A lone histidine, set in a loop beside a helical surface rich in leucine, marked the binding site on the target, a bacteriophage protein from Caballeronia. A nanobody was varied against this site in successive rounds, each applying substitutions to the best design so far, termed the template. All structures and outcomes described here were computed predictions, untested by experiment.

Target sequence, possibly a single domain of the protein: MKPNDPFPTGSYELRLTDADLAHLRIVIPDEVRDRNRVLPLAYWRRRVMQILETRHLVPAQLAVASALLAQIDSAVETETPLAKAS

Starting nanobody: QVQLVESGGALVQPGGSLRLSCAASGFTSSILVMRWYRQAPGKEREWVAGITSRDGSTSYEDSVKGRFTISRDDARNTVYLQMNSLKPEDTAVYYCAALVLIRGRGSVVYYYWGQGTQVTVSS

Co-folded model of the target and the binder:
């Protein structure tokens, strides 16, 4: 138990990670749906992977990051379909 | 059949040193990062240190920085935590965790956990 610390060690980093994920939660769904993207899906995938690799994530944050990654990869799969007879 | 097995936990006196090991086996998917966590009696589990697979970058919780060193032996598929200058507040069960990405089925990311190894620092 930490003595009377209103901001325990690591709480600032936790808030920074929450802010990054909150931003990505807004942007990534729009980017996934938008065919006139400013940045490619690989860029957004890299942003999520970087958070996963470099930051400790509590379970709620991990669930958010995992869901974002799944949305990106599902969109990538849809946009590179198998050839159809046409 | 994925397993993480911690070892090296012991009873030591304040100021002492221990080296914990975490042997990983059965992993056929990408491990993104290996991390150590600890949980003292009556407390929440807390992150201690991590090492990435990508480039071996390390990171530490503030209270252990300068005292603990995480390292990796890729040939043995084992991660270590060298703990020096141990204090009574380091007493905890230490858990190894692997954050894994499963490719080829989309993007499934989750932790595998070991059973833990007890470290007791007592004067």
């Amino acid at each position: 138990m930490k003595p009377n610390d209103p901001f325990p060690t690591g709480s600032y980093e936790l808030r920074l990670t929450d802010a990054d994920l909150a931003h990505l939660r807004i942007v990534i769904p729009d980017e996934v749906r938008d065919r006139n993207r400013v940045l490619p899906l690989a860029y957004w995938r890299r942003r999520v992977m970087q958070i996963l690799e470099t930051r400790h994530l509590v379970p709620a944050q991990l669930a958010v990051a995992s869901a974002l990654l799944a949305q990106i990869d599902s969109a990538v799969e849809t946009e590179t379909p198998l050839a159809k007879a046409s | 059949q994925v397993q993480l097995v911690e070892s090296g936990g012991a009873l030591v006196q304040p100021g002492g040193s221990l080296r914990l090991s975490c042997a990983a086996s059965g992993f056929t998917s990408s491990i993104l990062v290996m991390r150590w966590y600890r949980q003292a009696p009556g407390k929440e589990r807390e992150w201690v240190a991590g090492i990435t697979s990508r480039d071996g970058s390390t990171s530490y919780e503030d209270s252990v920085k300068g005292r603990f060193t995480i390292s990796r032996d890729d040939a043995r598929n084992t991660v270590y935590l060298q703990m020096n200058s141990l204090k009574p507040e380091d007493t905890a069960v230490y858990y190894c965790a692997a954050l894994v990405l499963i490719r080829g089925r989309g993007s499934v990311v989750y932790y595998y956990w070991g059973q833990g190894t007890q470290v007791t620092v007592s004067s």

In the starting model, with each chain numbered sequentially, that histidine, target H56, lay against binder framework residues Y37 and W47 and hydrogen-bonded to Y37. From CDR1, L32 rested on target M49 and R35 bonded to the target backbone, while CDR3 covered target L52, L62, L69 and D73. Binder R54 and R103 lay near like charges, target R46 and R45 respectively.

In round 1, the binder with L99K was predicted to underperform the template. L99, in CDR3, had nestled against target L52 and L62, and the variant could not be placed reliably. A charged side chain was probably a poor neighbour for these leucines.

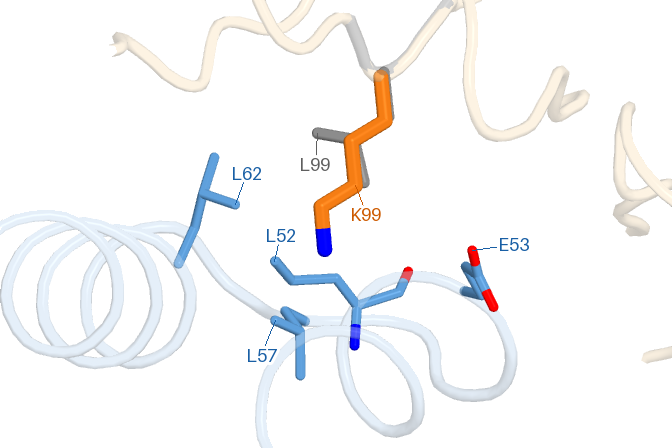
L99K near target L52, E53, L57 and L62, overlaid on the template pose, with the old side chain gray, the new one orange and target residues blue. Only one of the repeated predictions is pictured each time, with dashes for its possible hydrogen bonds; some don't hold up in repeat predictions, and the text doesn't count them.

In round 2, the L99M variant's predicted binding fell below the template's, again without a dependable pose. Methionine is nonpolar but unbranched and more flexible than leucine, which suggested that hydrophobicity alone was insufficient beside target L52 and L62.

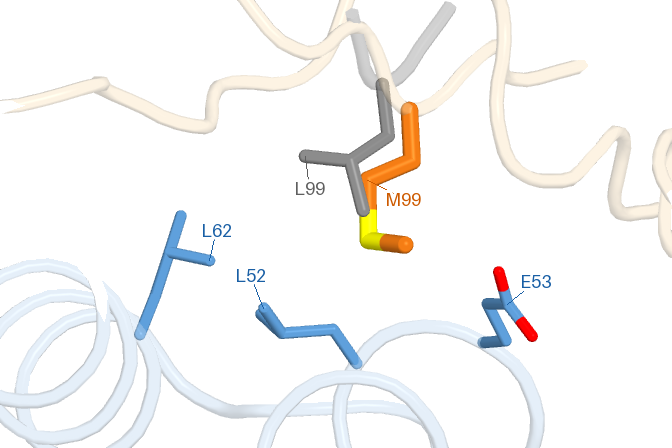
L99M beside target L52, E53 and L62.

With R35Q+T52N+Y110F in round 3, the target was expected to find the binder an essentially unchanged partner, and the template was kept. Binder R35 had hydrogen-bonded to the backbone of target L52 and R55, whereas T52 in CDR2 and Y110 in CDR3 had only grazed target E53 and L62. Glutamine can also donate hydrogen bonds, but the variant's placement was too uncertain to show whether it did.

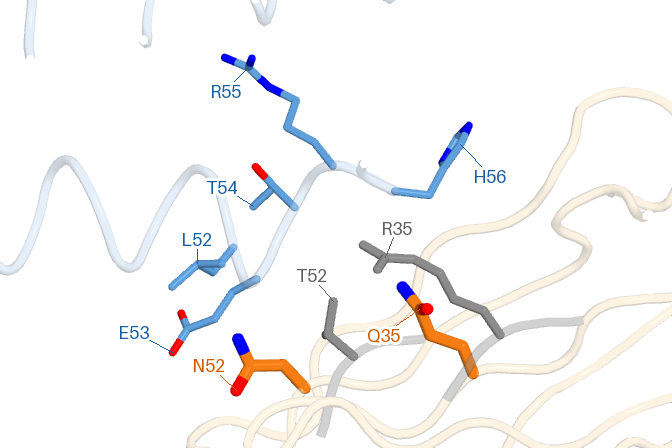
R35Q and T52N with target residues L52 to H56.

The computed binding call for S107G in round 4 was a loss. S107, in CDR3, had touched target L69 and D73 and hydrogen-bonded to the latter. No trustworthy pose emerged, but glycine lacks the hydroxyl and loosens a loop, and either could have contributed.

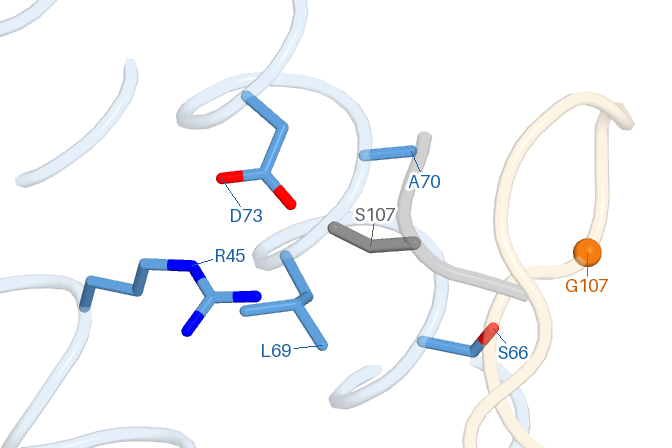
S107G on the template pose, near target S66, L69, A70 and D73.

In round 5, the binder with G106P roughly matched the template in predicted binding and was not retained. Proline gave this previously unengaged CDR3 position a contact with target A70, while binder S107 lost its contact with target L69. The two effects may have cancelled.

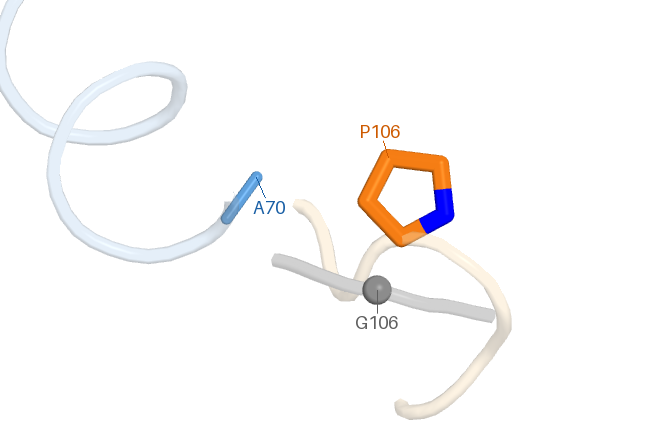
G106P beside target A70, with the template overlaid on the new pose.

In round 6, modelled binding of the V33A+M34I+V108P variant was weaker than the template's. V33 in CDR1 had brushed target L52 and E53, while binder M34 and V108 had made no consistent contact. The variant had no reliable pose, and these sparse contacts did not explain the loss, although altered loop shape was a possibility.

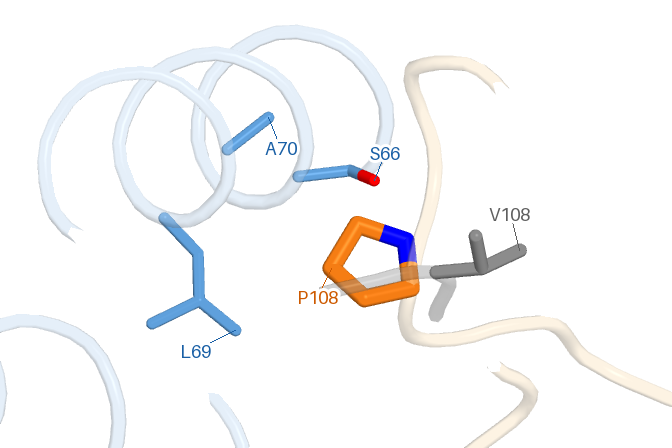
V108P on the template pose, near target S66, L69 and A70.

With L99I+G106R+S107T in round 7, the target was predicted to find the binder a tighter partner, and this design became the template. The pose shifted: I99 lacked the former contacts with target L52 and L62, R106 reached target A70, and binder L32 gained target L52. T107 preserved serine's contacts with target L69 and D73, including the hydrogen bond. The β-branched isoleucine and threonine may have steadied CDR3, but no substitution could be credited individually.

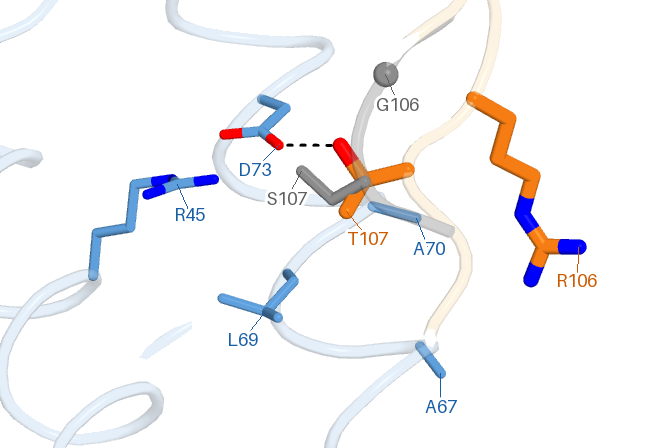
S107T and G106R with target A67, L69, A70 and D73.

The predicted call for I102L+T107S+Y111D, all in CDR3, was a loss in round 8. I102 had made no lasting contact, T107 had engaged target L69 and D73, and Y111 had leaned on target L62. Losing the threonine methyl or placing a short carboxylate by a leucine might have been costly, but the pose was uncertain and the effects inseparable.

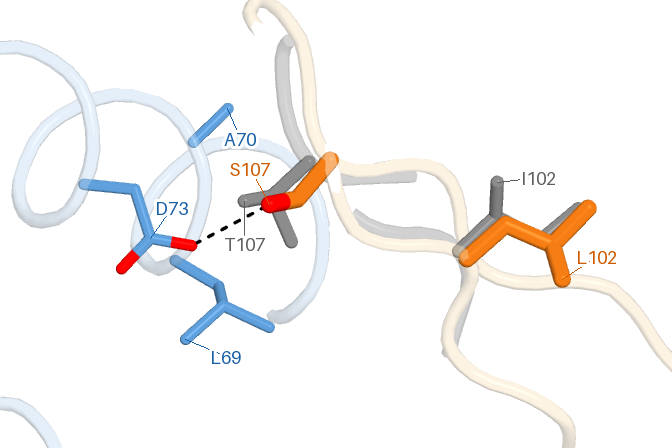
T107S and I102L with target L69, A70 and D73.

In round 9, the binder with V33L+R54D+I102P was predicted to underperform the template by a wide margin and could not be positioned with confidence. R54 in CDR2, although near target R46, had formed a salt bridge with target E53, which aspartate would tend to repel. Extra bulk at binder position 33, beside target L52 and E53, or a proline constraining CDR3 could equally have contributed.

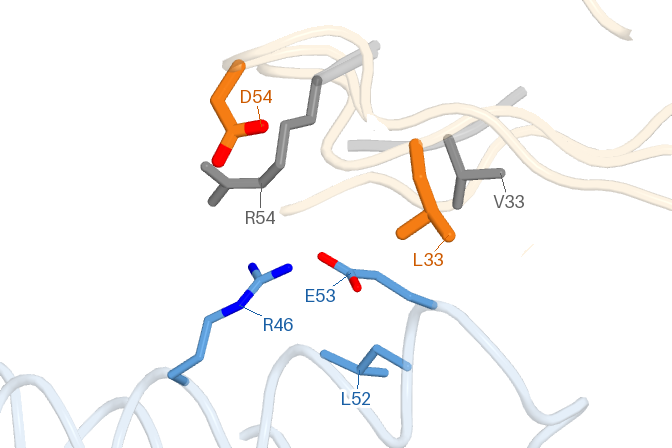
V33L and R54D with target R46, L52 and E53.

In round 10, the R35Y variant's computed binding trailed the template's, and its pose was unresolved. A rigid phenol probably could not reproduce the hydrogen bonds that the long, flexible arginine had made to the backbone of target L52 and R55.

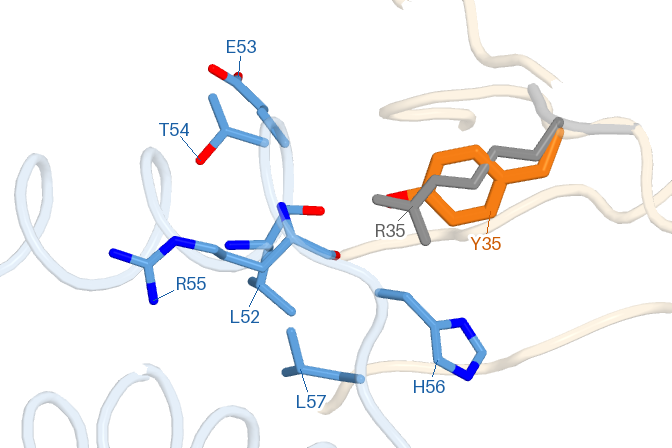
R35Y on the template pose, with target residues L52 to L57.

With Y111F in round 11, the target was expected to find the binder a far looser partner. Y111 had rested against target L62, and the variant yielded no credible pose. Because only the hydroxyl was removed, the result pointed to a polar role that the ring's packing did not reveal.

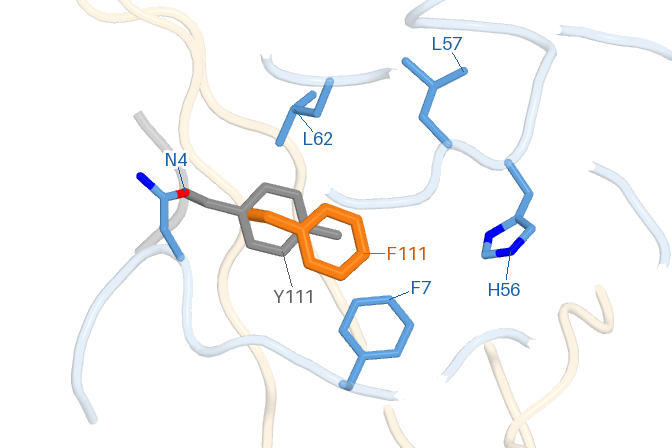
Y111F among target F7, H56, L57 and L62.

The modelled call for R106A in round 12 was no appreciable change, so arginine stayed. Alanine only skimmed target A70, against which arginine had packed. This implied that the arginine side chain had supplied little of the gain in round 7.

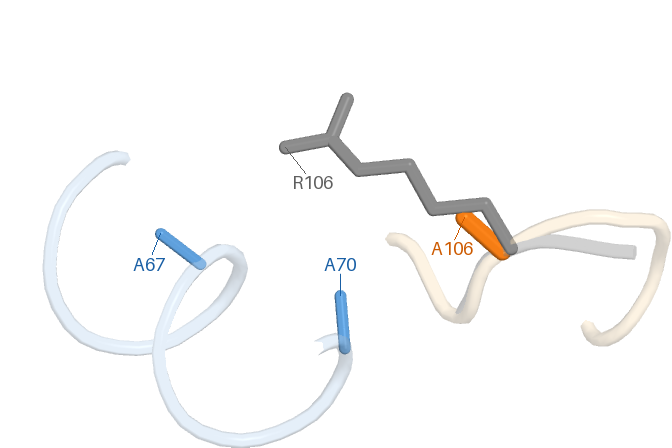
R106A near target A67 and A70.

In round 13, the binder with T52I was predicted to outbind the template and replaced it. A marginal contact between this CDR2 position and target E53 became full packing. The larger, nonpolar isoleucine plausibly settled against the glutamate's methylene groups, a surface that even a charged residue offers.

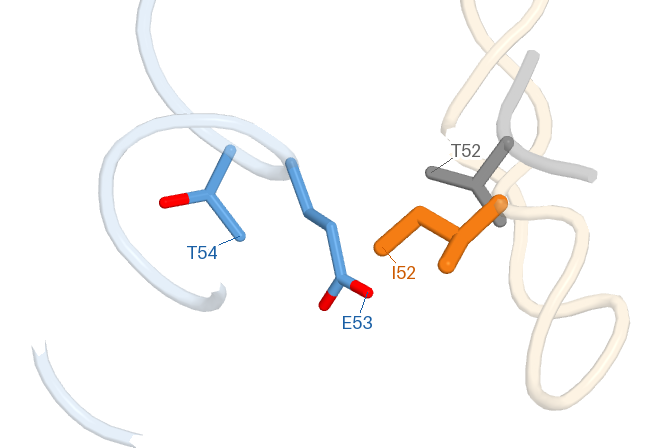
Binder T52I beside target E53 and T54.

In round 14, the R35E variant's predicted binding fell far short of the template's, with no settled pose. Backbone carbonyls, the likely partners of arginine at target L52 and R55, require hydrogen-bond donors. Glutamate offered none and probably added electrostatic repulsion.

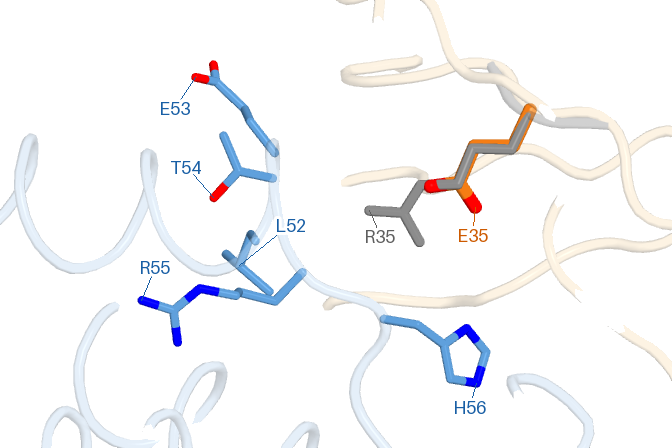
R35E on the template pose, with target residues L52 to H56.

With Y111E in round 15, the target was predicted to find the binder a tighter partner, and the substitution was carried forward. By this stage Y111 lay against target H56 and L62 and hydrogen-bonded to the backbone of target L57. Glutamate touched these residues only lightly, but binder T107 gained packing with target D73, and binder V109 with target S66. The benefit may therefore have come from a reseating of CDR3. A polar tip with sufficient reach would distinguish tyrosine and glutamate from phenylalanine and the shorter aspartate, although aspartate was never tested alone.

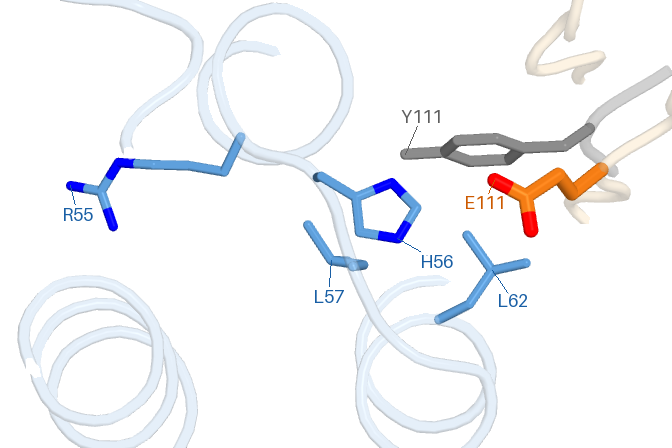
Y111E with target R55, H56, L57 and L62.

The computed call for R106W in round 16 was a loss. Arginine's contact with target A70 disappeared, and tryptophan found no stable replacement. Since alanine had been tolerated with little contact, the bulk of the indole seemed the likelier cause.

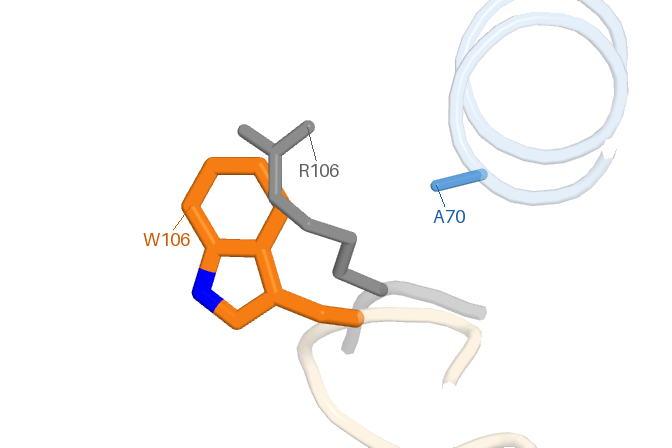
R106W near target A70.

The best design overall was that of round 15, carrying T52I+L99I+G106R+S107T+Y111E. It was predicted to bind far better than the starting nanobody, with an interface modelled at moderate confidence.

Final nanobody: QVQLVESGGALVQPGGSLRLSCAASGFTSSILVMRWYRQAPGKEREWVAGIISRDGSTSYEDSVKGRFTISRDDARNTVYLQMNSLKPEDTAVYYCAAIVLIRGRRTVVYEYWGQGTQVTVSS

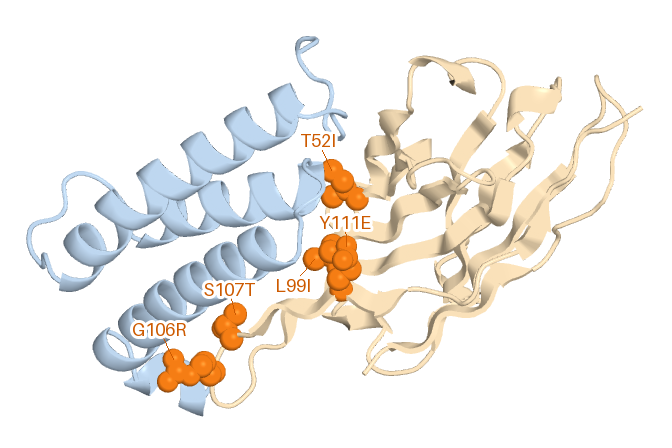
The final complex, with the target pale blue, the binder pale orange and side chains that differ from the start as orange spheres.

Taken together, the predictions favored a binder that combined nonpolar cover of the target helices with well-placed hydrogen bonds. Binder L32, L101 and V109 covered the patch formed by target M49, L52 and L62, and V109 also made a backbone hydrogen bond with target S66. Framework Y37 and W47 met target H56 and F7, although none of these binder residues was varied. Among the binder positions tested, the preference was for a donor such as arginine at 35 facing the target backbone, a small hydroxyl residue at 107 facing target D73, and isoleucine at 52 against target E53, probably supported by arginine at 54. Position 111 fared best with glutamate, position 99 appeared to suit a branched aliphatic residue, and position 106 was comparatively permissive. The predictions disfavored glutamate or tyrosine at 35, lysine or methionine at 99, tryptophan at 106, glycine at 107 and phenylalanine at 111.